Fitting a minibinder to an arginine-rich surface of an Actinocorallia protein

A surface crowded with arginines poses a particular chemical problem. Their long, flexible side chains are well solvated, so a partner that covers them must make up for the water it displaces. The site considered here, on the Sigma 54 modulation/S30EA-like ribosomal protein from Actinocorallia, spreads its arginines over strands, a helix and loops, among other polar groups and a few leucines and prolines.

The target sequence, which may be one domain of the protein, is: MGPVTVHPGNRITPAMAAHAEARVAELLDGLGEPVLDATVRLSVLPDRGLPRPARARVSVRLRGRRVRAHAQAASPHGAVELMRARLAERLLRLG

The starting design, a minibinder of 84 residues, is: SDEEIKALMYEGLEEIIEGLDDIQDELGDGDYDSQDAYFNPKGGLEDYKKYLKKMKKAAKKNPKKFKKVLKKIAKAEKKLAALQ

Predicted complex (target, then binder):
């Protein structure tokens, strides 16, 4: 378990928060450098008429730089997976 | 109830403002990429515009009760305009 803190917002279950923590931790464990901290925030906007009411964001602090990603999706699960995909892509680009 | 609706509006507004701050930070960090398949800042801005418009319309039905919400909507609208 890496240093990943998840802040679940409204309508985010503990199981979804644990899923997000695990998915981000898996990605960060594969880095070749220390992670100083990583913070994940999950939320769902309270308007059912929006096409992408779920949002996931991450901020990873490394030595000398910070990498961020976020995604919006129809569900919290989709937002986490899209956010993770963006984070992975940005980590491969070294920032 | 009006208090429940107000609380939902506050939570949505906090999320929108943080999302706008995220977009601003990504643009400032040089992370912006108009071809980014996973993140489309224009699409995200349009969704935020739609939600702000809906909240503003609802809040204006009773502006006294939603005075603080209307102030926060104006703050979000300013942030959104600065990104366009």
């Amino acid at each position: 378990m890496g240093p990943v803190t998840v802040h679940p917002g409204n309508r985010i279950t503990p199981a979804m928060a644990a899923h997000a923590e695990a998915r981000v931790a898996e990605l960060l464990d594969g880095l070749g450098e220390p992670v100083l901290d990583a913070t994940v925030r999950l939320s769902v906007l309270p308007d059912r008429g929006l096409p992408r009411p779920a949002r996931a964001r991450v901020s990873v602090r490394l030595r000398g730089r910070r990498v961020r990603a976020h995604a919006q999706a129809a569900s919290p699960h989709g937002a986490v997976e899209l956010m993770r995909a963006r984070l992975a892509e940005r980590l491969l680009r070294l920032g | 109830s009006d208090e429940e609706i107000k609380a939902l509006m506050y939570e949505g507004l906090e999320e929108i403002i943080e999302g706008l701050d995220d977009i601003q930070d990504e643009l400032g960090d040089g992370d912006y990429d108009s071809q980014d398949a996973y993140f489309n800042p224009k699409g995200g801005l349009e969704d935020y515009k739609k939600y702000l418009k809906k909240m503003k319309k609802a809040a204006k039905k009773n502006p006294k009760k939603f005075k603080k919400v209307l102030k926060k909507i104006a703050k979000a609208e300013k942030k959104l305009a600065a990104l366009q």

Every structure and every effect on binding described here is a computational prediction, not a measurement. Each candidate is made from the best design up to that point, called the current lead.

(1) The predicted effect of D33E on binding, judged against the starting design, is neutral. In the binder's loop, D33 has no steady partner, whereas the longer glutamate forms salt bridges with target R90 and R93. It also approaches target E89, and that repulsion may offset the gain. The change is not kept.

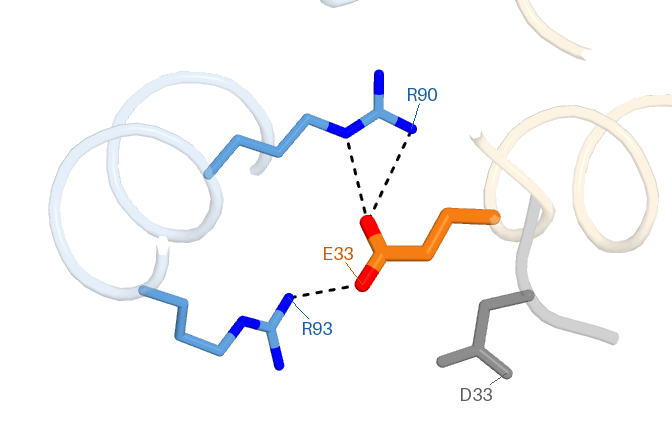
D33E beside target R90 and R93, with the old side chain in gray, the new one in orange and target residues in blue. Each close-up shows one of several predicted models, with close polar atoms joined by dashes; a bond that most other predictions lack is treated as absent in the text.

(2) With Y38W, predicted affinity for the target stays about the same. The loop tyrosine rests against target A85 and R86, and the tryptophan against R86 and E89. The larger ring appears merely to exchange one neighbour for another, and the starting design remains the current lead.

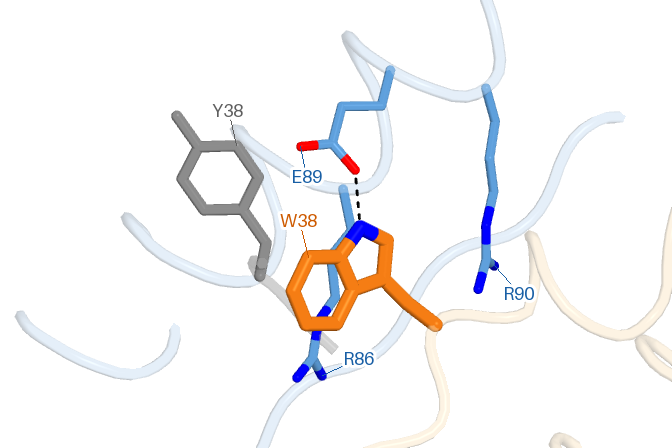
Y38W near target R86, E89 and R90, with the old binder laid onto the new pose.

(3) The L8I variant's modelled affinity is higher than that of the current lead. Both isomers, in the binder's first helix, lie against target P46, so the local contacts do not explain the gain. Elsewhere, binder D31 acquires a backbone hydrogen bond to target R90. This candidate becomes the current lead.

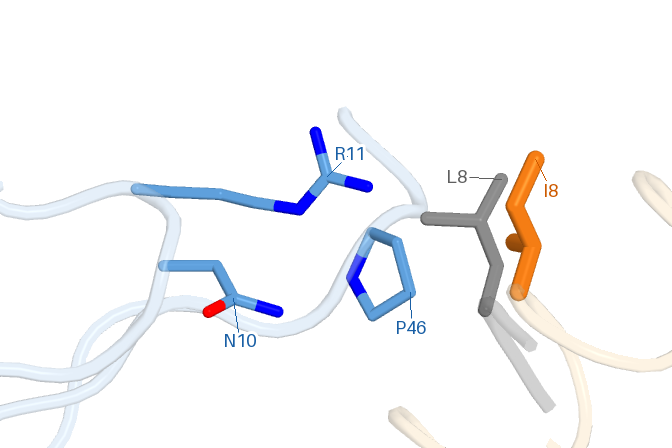
L8I with target N10, R11 and P46.

(4) When E26L is introduced into the current lead, predicted binding is weakened. This first-helix glutamate hydrogen bonds to the side chain and backbone of target H70 and pairs with target R86 and R90. Leucine can do neither and lies against target R68 instead, while binder D36 also loses its bridge to target R86. The position seems to call for a carboxylate, and E26 stays.

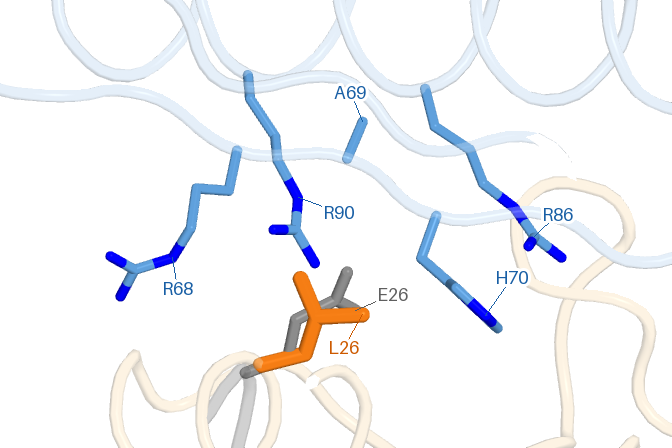
E26L among target R68, A69, H70, R86 and R90.

(5) If E11V is introduced, binding is expected to weaken. In the current lead, E11 of the first helix forms a salt bridge with target R11. Valine cannot supply that charge, but the variant cannot be placed reliably on the target, so any structural explanation is tentative. The change is discarded.

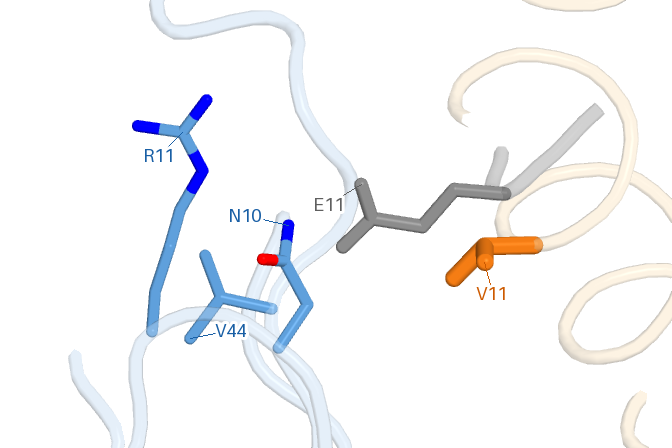
E11V with target N10, R11 and V44.

(6) The computed effect of G44A/Y48W on binding is an improvement. In the binder's second helix, G44 only grazes target Q72, whereas alanine's methyl group settles against it. Binder Y48 touches target L45 and Q72, and tryptophan retains the Q72 contact. A closer fit around this glutamine, or alanine's greater preference for helices, may outweigh the backbone hydrogen bonds lost between binder E26 and target H70 and between binder D31 and target R90. Neither change can be credited alone, and both are carried forward.

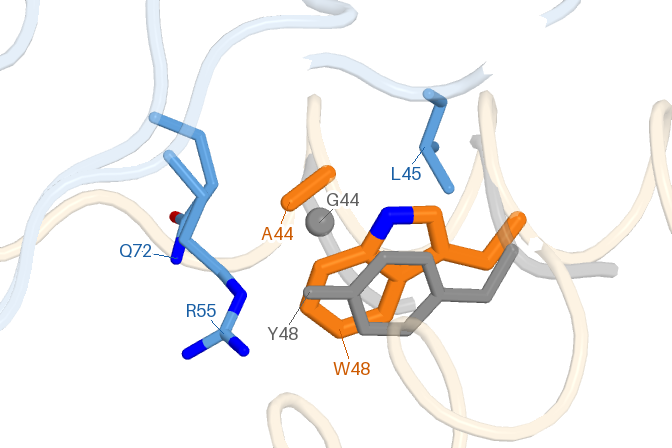
G44A/Y48W with target L45, R55 and Q72.

(7) With F39W/G43P, affinity is predicted to stay put. Tryptophan in the binder's loop covers target H70 and R86, as phenylalanine does. Proline, which has no amide hydrogen, replaces the backbone hydrogen bond between binder G43 and target R52 with a packing contact. Binder E18 also stops lying against target R55. These exchanges bring no evident net benefit, and neither change is kept.

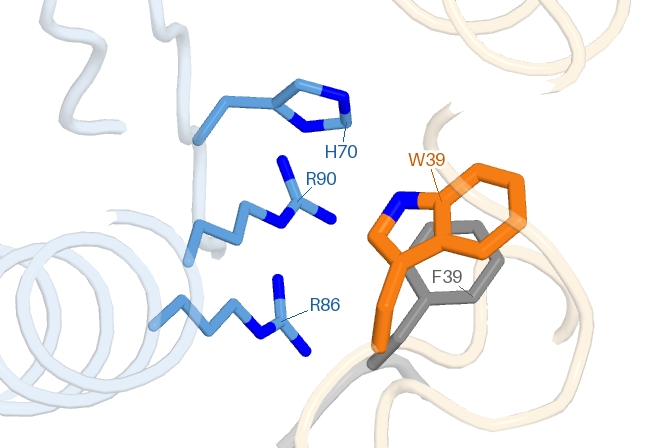
F39W with target H70, R86 and R90.

(8) The E11L variant's predicted affinity is lower than that of the current lead. Binder E11 here touches and hydrogen bonds to target N10 while pairing with target R11. Leucine scarcely reaches the asparagine, and a new contact between binder I16 and target L45 apparently does not compensate. Together with the valine result, this suggests that the glutamate's polar interactions matter, and it is retained.

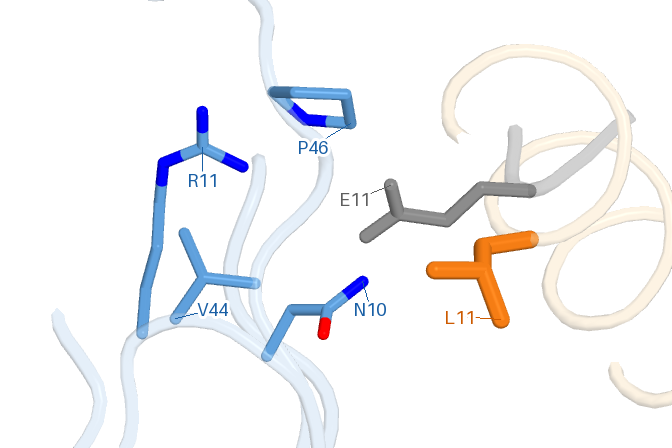
E11L with target N10, R11, V44 and P46.

(9) When D36Q/E46W is introduced, modelled binding is weakened. Binder D36 bridges from the loop to target R86 and R90, despite lying near target E89, whereas glutamine finds no steady partner. Position 46 of the second helix makes no lasting contact as either residue. The lost bridges are a plausible cause, although the two changes are not separated. Both are dropped.

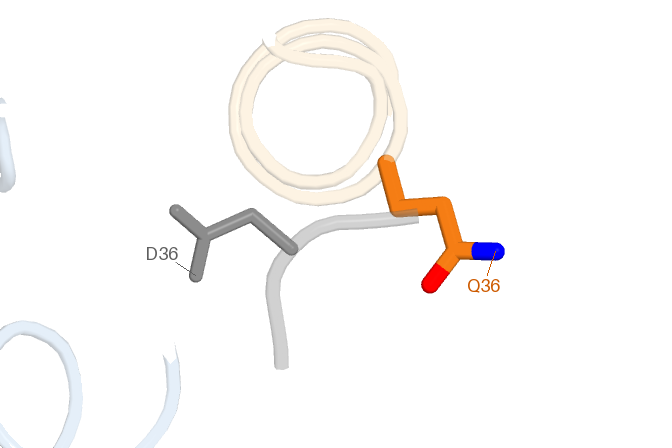
D36Q with the old binder laid onto the new pose and no target residue close enough to be drawn.

(10) If G12I is introduced, binding is predicted to weaken. Glycine in the first helix only brushes target L45 and P46, and isoleucine packs against both. However, binder I8 and Y51 then lose their own contacts with target P46, suggesting that the branched side chain wedges its neighbours away from the target's loop. Glycine stays.

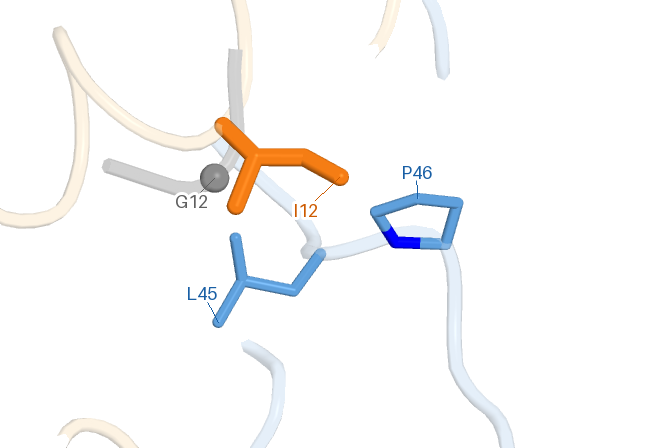
G12I with target L45 and P46.

(11) The predicted effect of D22N on binding, judged against the current lead, is a large reduction. From the first helix, D22 forms salt bridges with target R55 and R57 and rests against target H70. Asparagine makes only glancing contact with these residues. Because the two side chains are nearly the same size, the result points to the negative charge, and the change is rejected.

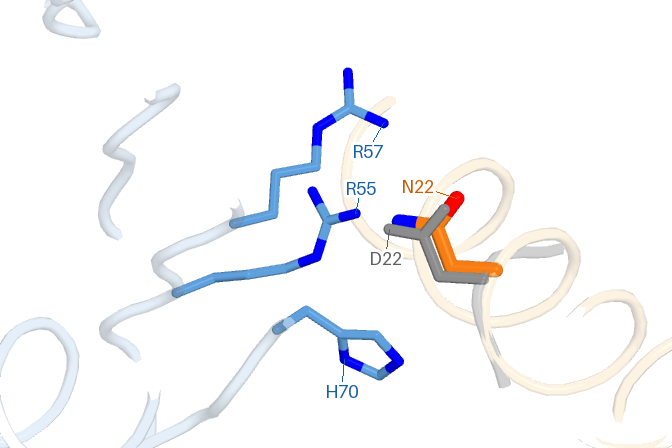
D22N with target R55, R57 and H70.

(12) With Y32N/K54E, affinity is expected to decrease. Binder loop position 32 has no steady target contact before or after. In the second helix, K54 pairs with target D47, and glutamate turns that attraction into a meeting of like charges. This reversal probably outweighs a new bridge from binder D33 to target R93, though a contribution from Y32N cannot be excluded. Neither change is kept.

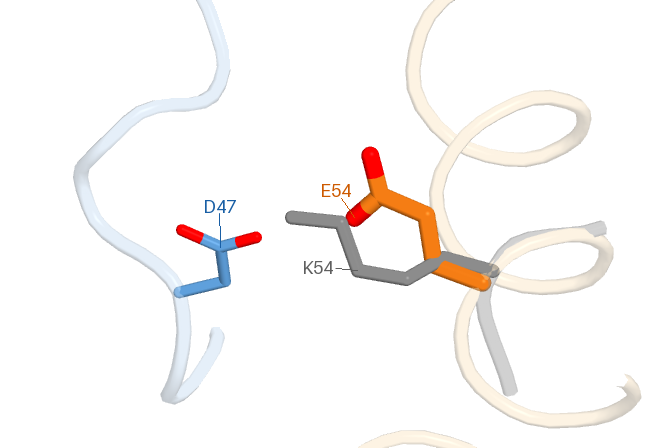
K54E with target D47.

(13) The A37H variant's computed affinity is about the same as that of the current lead. Neither alanine nor histidine engages the target steadily from this loop position, which is consistent with the neutral result. Alanine remains.

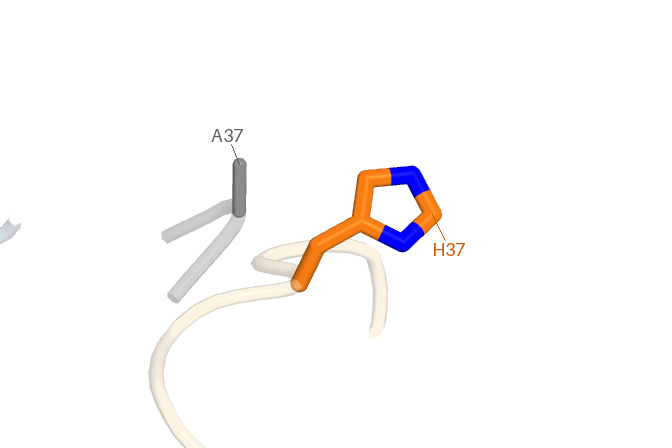
A37H, with no target residue near enough to be drawn.

(14) When W48F is introduced into the current lead, predicted binding is weakened. Tryptophan lies against target Q72, whereas the smaller phenylalanine moves to target L45, and binder E18 loses its packing with target R55. With binder A44 in place, the broad indole seems to suit the surface around the glutamine better than a phenyl ring does. Binder W48 is retained.

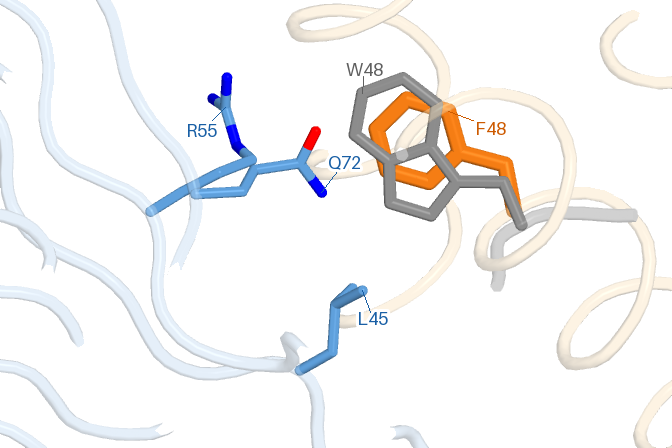
W48F with target L45, R55 and Q72.

(15) If F39M/D47E is introduced into the binder, binding is expected to weaken. Methionine keeps the contact with target H70 and gains a backbone hydrogen bond to target R52, but gives up target R86. In the second helix, glutamate preserves the aspartate's salt bridge with target R52 but not its hydrogen bond to that residue's backbone. Binder W48 also loses its contact with target Q72. Either the missing ring or the longer acid could be responsible, and both changes are discarded.

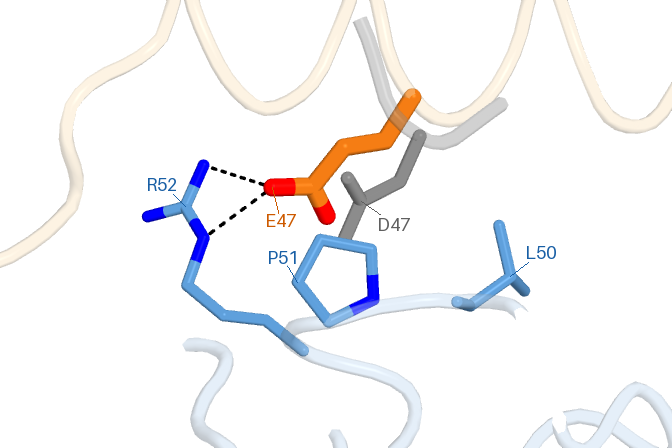
Binder change D47E with target L50, P51 and R52.

(16) The modelled effect of D22A on binding is a reduction. Alanine forfeits the salt bridges to target R55 and R57 and only skims R55 and H70. This again suggests a need for charge, although the contacts do not explain why alanine costs less than asparagine. Binder D22 stays.

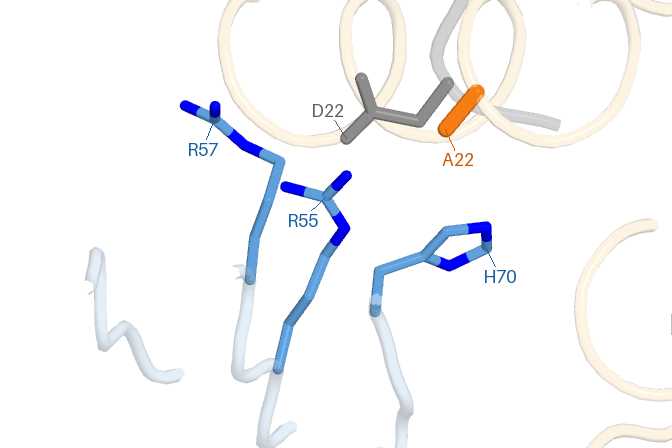
D22A with target R55, R57 and H70.

(17) With E26D/F39Y, predicted affinity increases greatly. The shorter aspartate preserves the hydrogen bond to target H70 and the bridges to target R86 and R90. Tyrosine keeps phenylalanine's contacts with target H70 and R86, extends over A71 and Q72, and hydrogen bonds to Q72. In addition, binder D22 gains a backbone hydrogen bond to target H70, and binder D31 a salt bridge with target R93. The shorter acid and the added hydroxyl may together seat the binder more closely, but their shares are unknown. This candidate becomes the current lead.

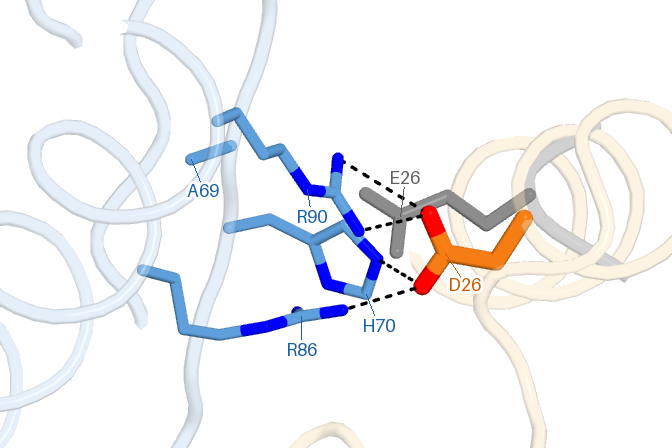
E26D with target A69, H70, R86 and R90.

(18) The D47N/W48F variant's predicted affinity is far lower than that of the current lead. Asparagine retains the hydrogen bond to the backbone of target R52 and adds one to target Q72, but loses the R52 salt bridge and the packing against P51 and R52. Phenylalanine touches target L45 as well as Q72. Farther away, binder E18 stops packing against target R55 and R57, and binder D22 loses its hydrogen bond to target H70, although binder D25 gains a bridge to target R68. Since W48F alone is unfavorable in an earlier lead, the lost charge may compound an existing penalty. Neither change is kept.

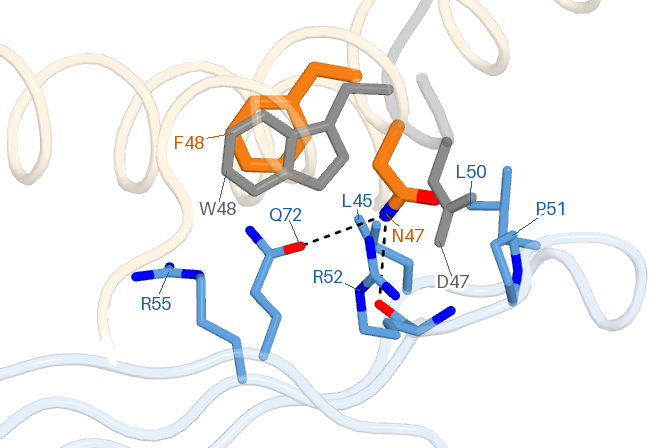
Binder changes D47N/W48F with target L45, L50, P51, R52, R55 and Q72.

The best design overall is candidate 17, which carries L8I/E26D/F39Y/G44A/Y48W. It is predicted to bind far better than the starting design, and its interface is modelled with confidence.

Its sequence is: SDEEIKAIMYEGLEEIIEGLDDIQDDLGDGDYDSQDAYYNPKGALEDWKKYLKKMKKAAKKNPKKFKKVLKKIAKAEKKLAALQ

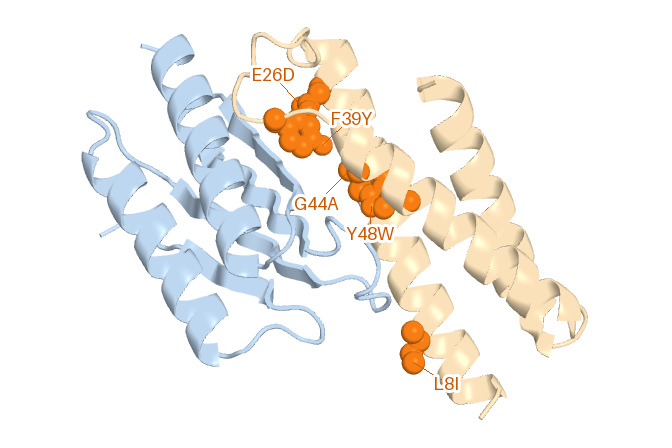
The whole final complex, with the target in pale blue, the binder in pale orange and the side chains that differ from the start as orange spheres.

For this target, the predictions favor carboxylates placed directly against the arginines. Binder E15, E18 and D22 meet the strand cluster of target R41, R55 and R57, although only D22 is tested by substitution. Binder D26, D31 and D36 face the helical cluster of target R86, R90 and R93, and binder D47 holds target R52. The models also prefer glutamate at binder position 11, near target N10 and R11, and apparently a positive charge at position 54, opposite target D47.

Between these charges, the predictions favor close packing. Binder Y39, A44 and W48 gather around target Q72, each having arrived as part of a paired change. Binder I8 and Y51 cover the target's loop around P46, with glycine at binder position 12 seemingly leaving them room. What the predictions disfavor is replacing engaged acids with amides or hydrophobic residues, facing target D47 with another acid, shrinking binder W48 to phenylalanine, or crowding binder position 12. The substitutions tried at binder loop positions 33, 37 and 38 make little predicted difference, even where they add salt bridges.